User: The target is a TetR family transcriptional regulator from Salmonella enterica I.

Target sequence: MKLSAEVCDLSEDMRSTMDKGAQEIMALLARALEDGRNSHCLHFTGQPLPQAQVLYALWLGANLQAKISRSAAPLENALAHVKTIIATPEQ

Starting minibinder: GKKKKLKKRAKEIIKALKKQLKKLKKPYSDNEELTEVIDFKIEIAESPEKIIEDDDDLDIQLIMTYVVLAIMAVAPIYVLAL

In silico complex, binder last:
């Protein structure tokens, strides 16, 4: 879980590669959210990409909290919240 | 049917996820510790594929949930926050 920060301290080429990879992963998450909603398997409001960005930011924060506290609780809480957002119908 | 079509779309997304993780490995091939972490993330990304293929009774609503969770589980490796 600590390796991404170490990698980002190496070079601008590696930083750029990480940024591009993160953007591709975000696009994949948005695609999964969109496909899930179109198939009536997932339920959320708003556009897929903005929702993916929110979920990603939430998850990164939970990972940082878990690392600092040496506890899985932040990850467990974030996961429960994500399931509420994407599995519970919204207007 | 609808479930078979959704399973196919889920597999395509997982395949693309694995491809992105393998691309990340290439510039760090000399770093054994990072390569091991990336390989572990690839294994995590593969878990929904096995569940989807092995369980004919799988609730259709869970298919994309597993895909989303797998993407979220591996995504932090791309961000310098950790």
């Amino acid at each position: 879980m600590k390796l991404s920060a170490e990698v980002c301290d190496l070079s601008e080429d590696m930083r750029s590669t990480m940024d591009k990879g993160a953007q591709e992963i975000m696009a994949l998450l948005a695609r999964a959210l969109e496909d899930g909603r179109n198939s009536h398997c997932l339920h959320f409001t708003g556009q897929p990409l903005p929702q993916a960005q929110v979920l990603y930011a939430l998850w990164l924060g939970a990972n940082l909290q878990a690392k600092i506290s040496r506890s899985a609780a932040p990850l467990e809480n974030a996961l429960a919240h994500v399931k509420t957002i994407i599995a519970t119908p919204e207007q | 049917g609808k479930k078979k079509k959704l399973k196919k779309r889920a597999k395509e997304i997982i395949k693309a996820l694995k491809k992105q993780l393998k691309k990340l490995k290439k510039p760090y091939s000399d770093n054994e510790e990072l390569t091991e972490v990336i390989d572990f993330k690839i294994e995590i990304a593969e878990s929904p594929e096995k569940i989807i293929e092995d369980d004919d009774d799988l609730d259709i609503q869970l298919i994309m949930t597993y895909v989303v969770l797998a993407i979220m589980a591996v995504a932090p490796i791309y961000v310098l926050a950790l």

Model: All structures and binding outcomes here are computed, not measured.

User: With V37L+T65Q, does the binder hold the target better or worse than the starting design does?

Model: Better, by prediction, so this mutant becomes the current lead. Position 37, in helix 2, has no steady target contact before or after. In helix 3, T65 grazes target L42, while the longer glutamine also brushes C41, I86 and T88. Binder L69 loses its contact with target L79, and binder A75 and V79 lose a backbone hydrogen bond and packing, respectively, with target Y56. These shifts don't clearly explain the gain, and neither substitution can be credited alone.

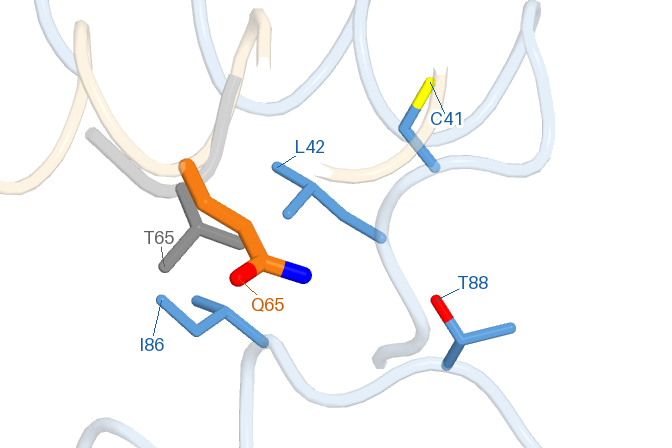
T65Q is shown with the old side chain gray, the new one orange, and target C41, L42, I86 and T88 blue. The close-ups each come from a single predicted structure, whose polar contacts are dashed; the description keeps to bonds found in a majority of the models.

User: Does I13L help or hurt?

Model: It is predicted to hurt badly. I13, in helix 1, rests against target L28, R31 and A32, but the mutant cannot be placed reliably. Leucine is similarly hydrophobic, so isoleucine's branching may be what fits.

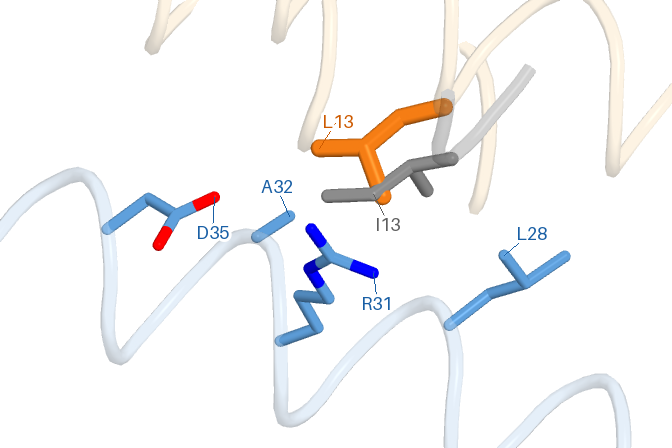
I13L is shown with target L28, R31, A32 and D35.

User: How does I71K alter the interaction?

Model: The modelled interaction is greatly diminished. I71, in helix 3, lies against target L28 and L29, and with lysine no dependable complex emerges. Burying a charge against two leucines is probably too costly.

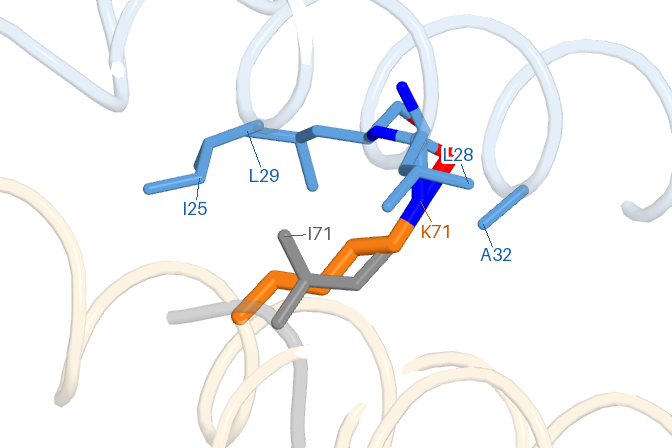
I71K is shown with target I25, L28, L29 and A32.

User: Where does L6G rank against the current lead?

Model: Far below it in predicted binding. L6, in helix 1, touches target S39, and glycine loses that contact. Binder M64, V68 and L69 gain contacts with target C41, I86 and L79, respectively, without compensating. Glycine's flexibility may also loosen the helix.

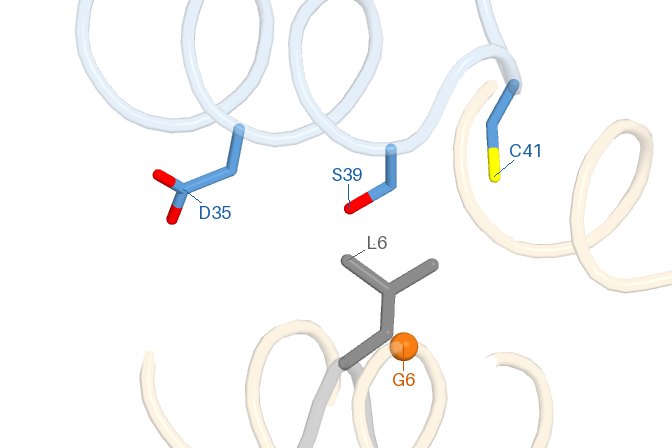
L6G is shown with target D35, S39 and C41.

User: Does R9D weaken or strengthen the binder's grip?

Model: It sharply weakens the predicted grip. R9, in helix 1, forms a salt bridge with target D35, whereas the mutant's placement is uncertain. Aspartate likely turns that attraction into repulsion.

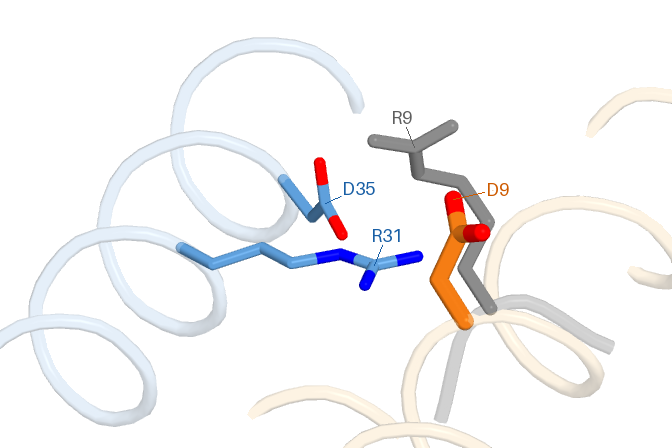
R9D is laid onto the earlier design's pose, with target R31 and D35.

User: Is binding preserved with P48F?

Model: Preserved and improved, the prediction says, so P48F joins the current lead. Neither side chain at this helix 2 position steadily touches the target, though binder V68 gains contact with target I86. Replacing proline might help the binder's own fold, but the contacts leave the cause open.

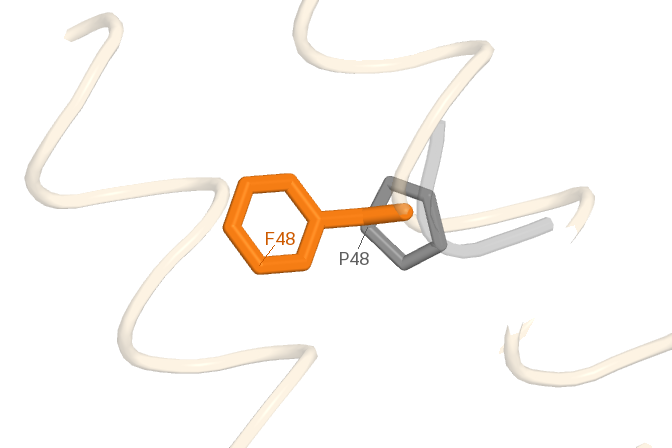
P48F is shown, with no target residue close enough to draw.

User: Is binding better or worse with P76V?

Model: Far worse, as computed. Proline and valine at this helix 3 position both meet target W59, L60 and N63, and binder Y28 and Y78 even gain contact with target M18. The contacts don't explain the loss; proline's ring may set a local backbone shape that valine cannot hold.

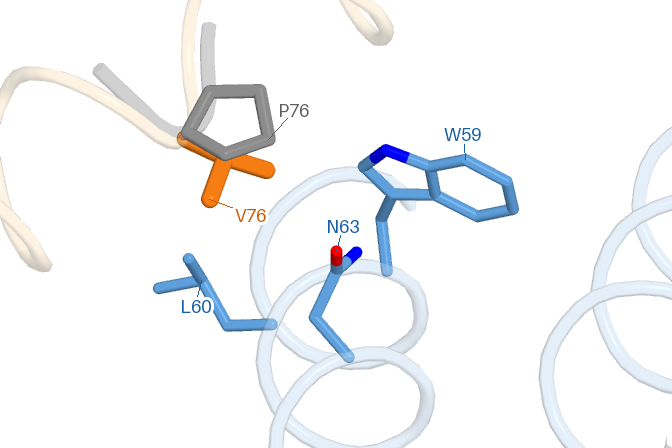
P76V is shown with target W59, L60 and N63.

User: Does K41N help or hurt?

Model: It helps predicted binding and is carried into the current lead. Position 41, in helix 2, makes no lasting target contact either way. Elsewhere, binder R9, I13 and Y28 gain packing against target D35, L28 and T17, respectively, while binder M72 loses its backbone hydrogen bond to target W59. The benefit seems indirect, perhaps a small change in how the binder sits.

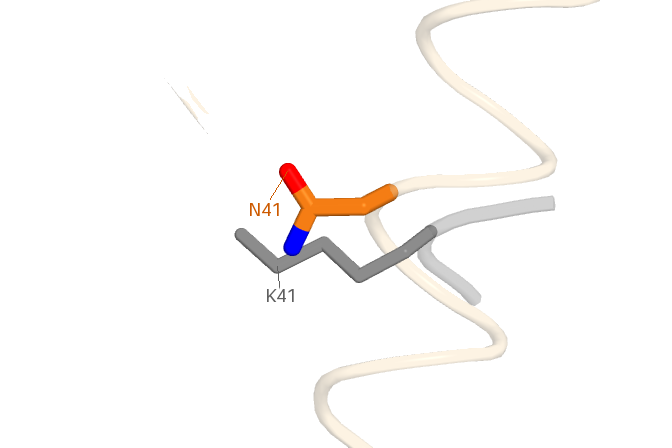
K41N is shown, with no target residue near enough to draw.

User: What does Q65V+I71Q do to the interaction?

Model: It greatly diminishes it in the prediction. In the current lead, Q65 skims target L42 and A87, and I71 presses against target L28 and L29; the mutant has no trustworthy bound arrangement. A polar residue at 71 may be the problem, as with I71K, but the two substitutions are not separated here.

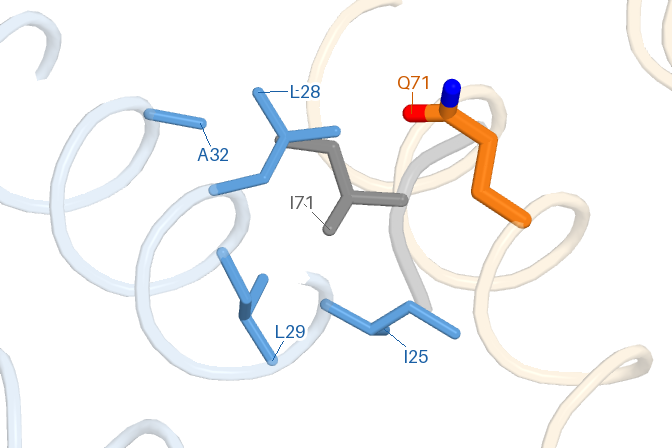
I71Q is shown with target I25, L28, L29 and A32.

User: How does F40W+P76V rank against the current lead?

Model: Far below it for expected binding. F40, in helix 2, has no stable target contact, while P76 nestles against target W59, L60 and N63. The mutant's position is unresolved. P76V is damaging alone and could account for this, leaving the effect of F40W unknown.

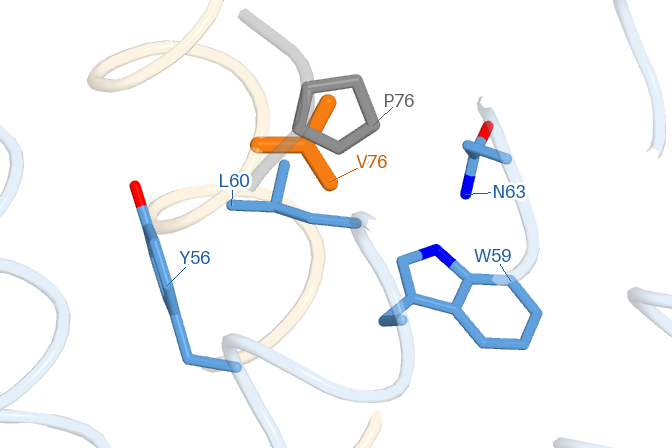
P76V is shown with the mutant laid onto the earlier design's pose, beside target Y56, W59, L60 and N63.

User: Does Y78L tighten or loosen the grip?

Model: It loosens the modelled grip greatly. Y78, in helix 3, spreads across target M18, G21, A22 and I25, and leucine yields no convincing complex. The target's small glycine and alanine probably leave room for a broad ring, which leucine cannot replace.

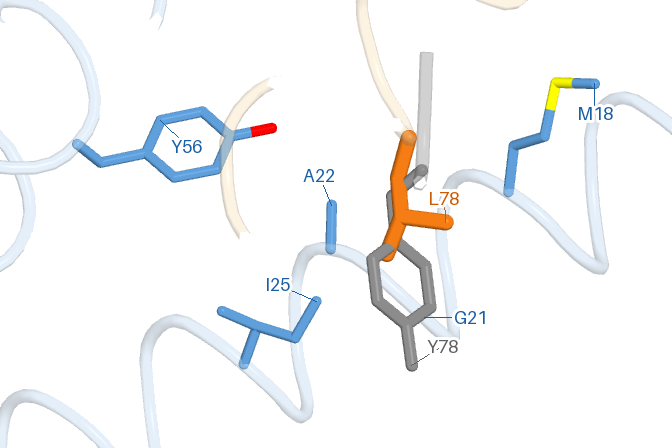
Y78L is shown with target M18, G21, A22, I25 and Y56.

User: Does binding hold up with V68A?

Model: No, predicted binding falls steeply. V68, in helix 3, fits against target L29, L33 and I86, while the mutant cannot be positioned with confidence. Alanine likely leaves this hydrophobic pocket underfilled.

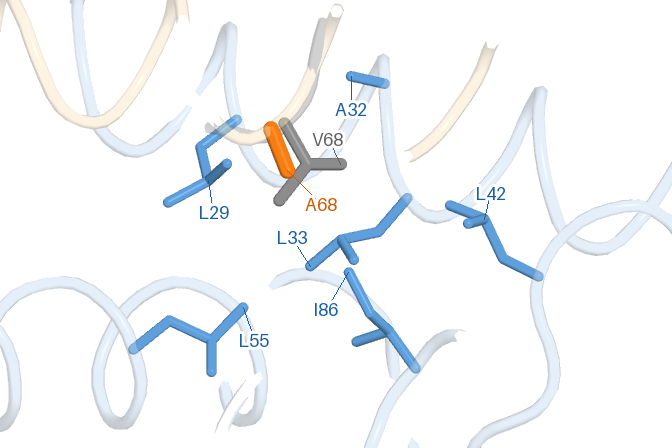
V68A is laid onto the earlier design's pose, with target L29, A32, L33, L42, L55 and I86.

User: Now that the current lead carries K41N, is P76V alone better or worse?

Model: Again far worse in the prediction. Proline contacts target W59, L60 and N63, and this time valine gives no reliable placement. The loss therefore needs no help from F40W.

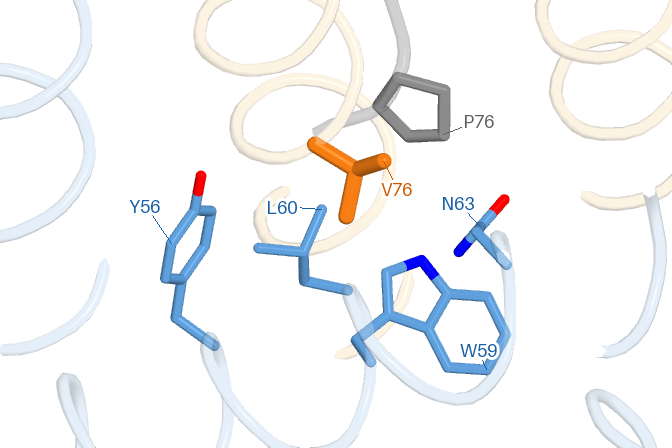
P76V is shown with target Y56, W59, L60 and N63.

User: Does L17A help or hurt?

Model: It hurts computed binding severely. L17, in helix 1, reaches target L28, and alanine does not. Binder I13, L24 and Y28 also lose contact with target A32, M18 and T17, respectively. Binder Q61 newly touches target C41 and T88, and binder Q65 hydrogen-bonds to the backbone of target I86, but these apparently cannot offset a poorly seated helix 1.

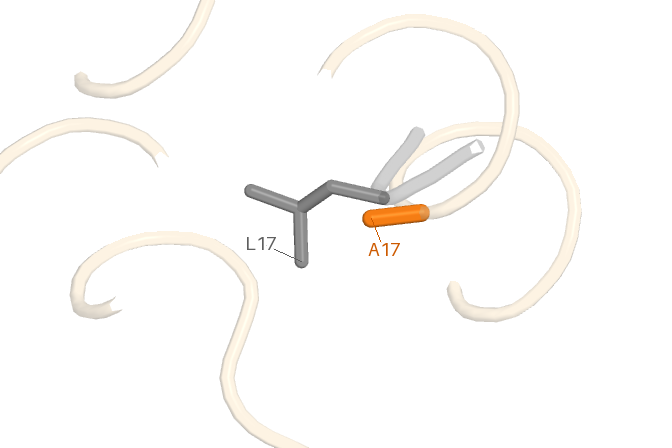
L17A is shown with the old binder laid onto the new pose and no target residue close enough to draw.

User: How does K23I change the interaction?

Model: The predicted interaction is much diminished. K23, in helix 1, makes a salt bridge with target E24, which uncharged isoleucine cannot. Binder L17, Y28 and L34 also lose target L28, T17 and M18, respectively, although binder Y28 gains target M18 and binder V68 gains target A32. The charge pair may help align the surrounding interface.

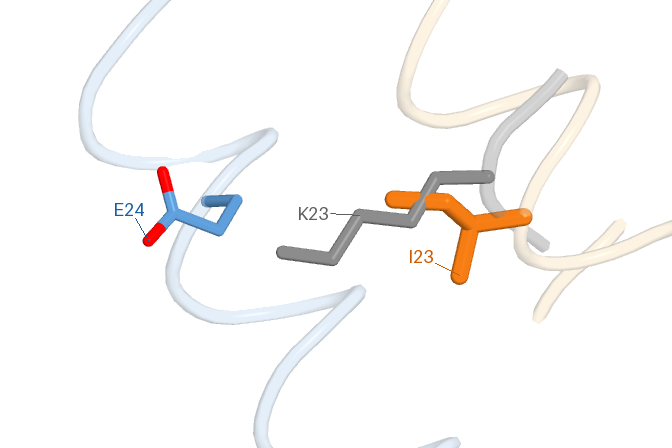
K23I is shown with target E24.

User: Where does K23R rank?

Model: About level with the current lead in predicted binding, so K23 stays. Arginine keeps the salt bridge to target E24. Together with K23I, this suggests that positive charge matters more than which side chain supplies it.

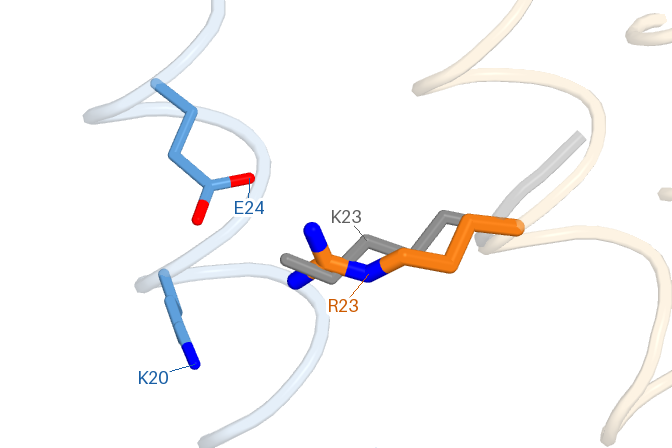
K23R is shown with target K20 and E24.

User: Which design is best overall, and what does this target want from a binder?

Model: The best carries V37L+K41N+P48F+T65Q. It is predicted to bind far better than the start, with a confidently modelled interface.

Final sequence: GKKKKLKKRAKEIIKALKKQLKKLKKPYSDNEELTELIDFNIEIAESFEKIIEDDDDLDIQLIMQYVVLAIMAVAPIYVLAL

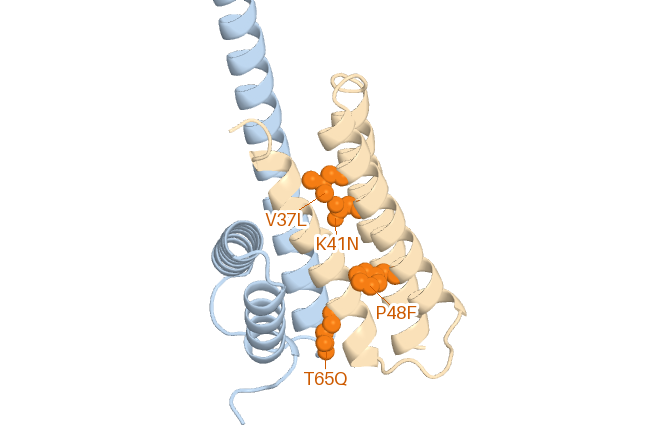
The final complex is shown with the target pale blue, the binder pale orange, and the side chains changed by V37L+K41N+P48F+T65Q as orange spheres.

The predictions favor a closely fitted hydrophobic face on binder helix 3: valine at 68 for target L29, L33 and I86, isoleucine at 71 for target L28 and L29, proline at 76 for target W59, L60 and N63, and tyrosine's ring at 78 over target G21 and A22. Binder M64 and M72 also contact this surface, but are not varied here.

On helix 1, they favor I13 and L17 against target L28, leucine over glycine at 6, and positive charges at 9 and 23 facing target D35 and E24.

The predicted gains come from positions with little or no direct contact, mostly in helix 2, so those are reasonable places to explore. At the interface, the predictions argue against shrinking or reshaping the hydrophobic side chains, putting a charge at 71, replacing P76 with valine, or breaking either salt bridge.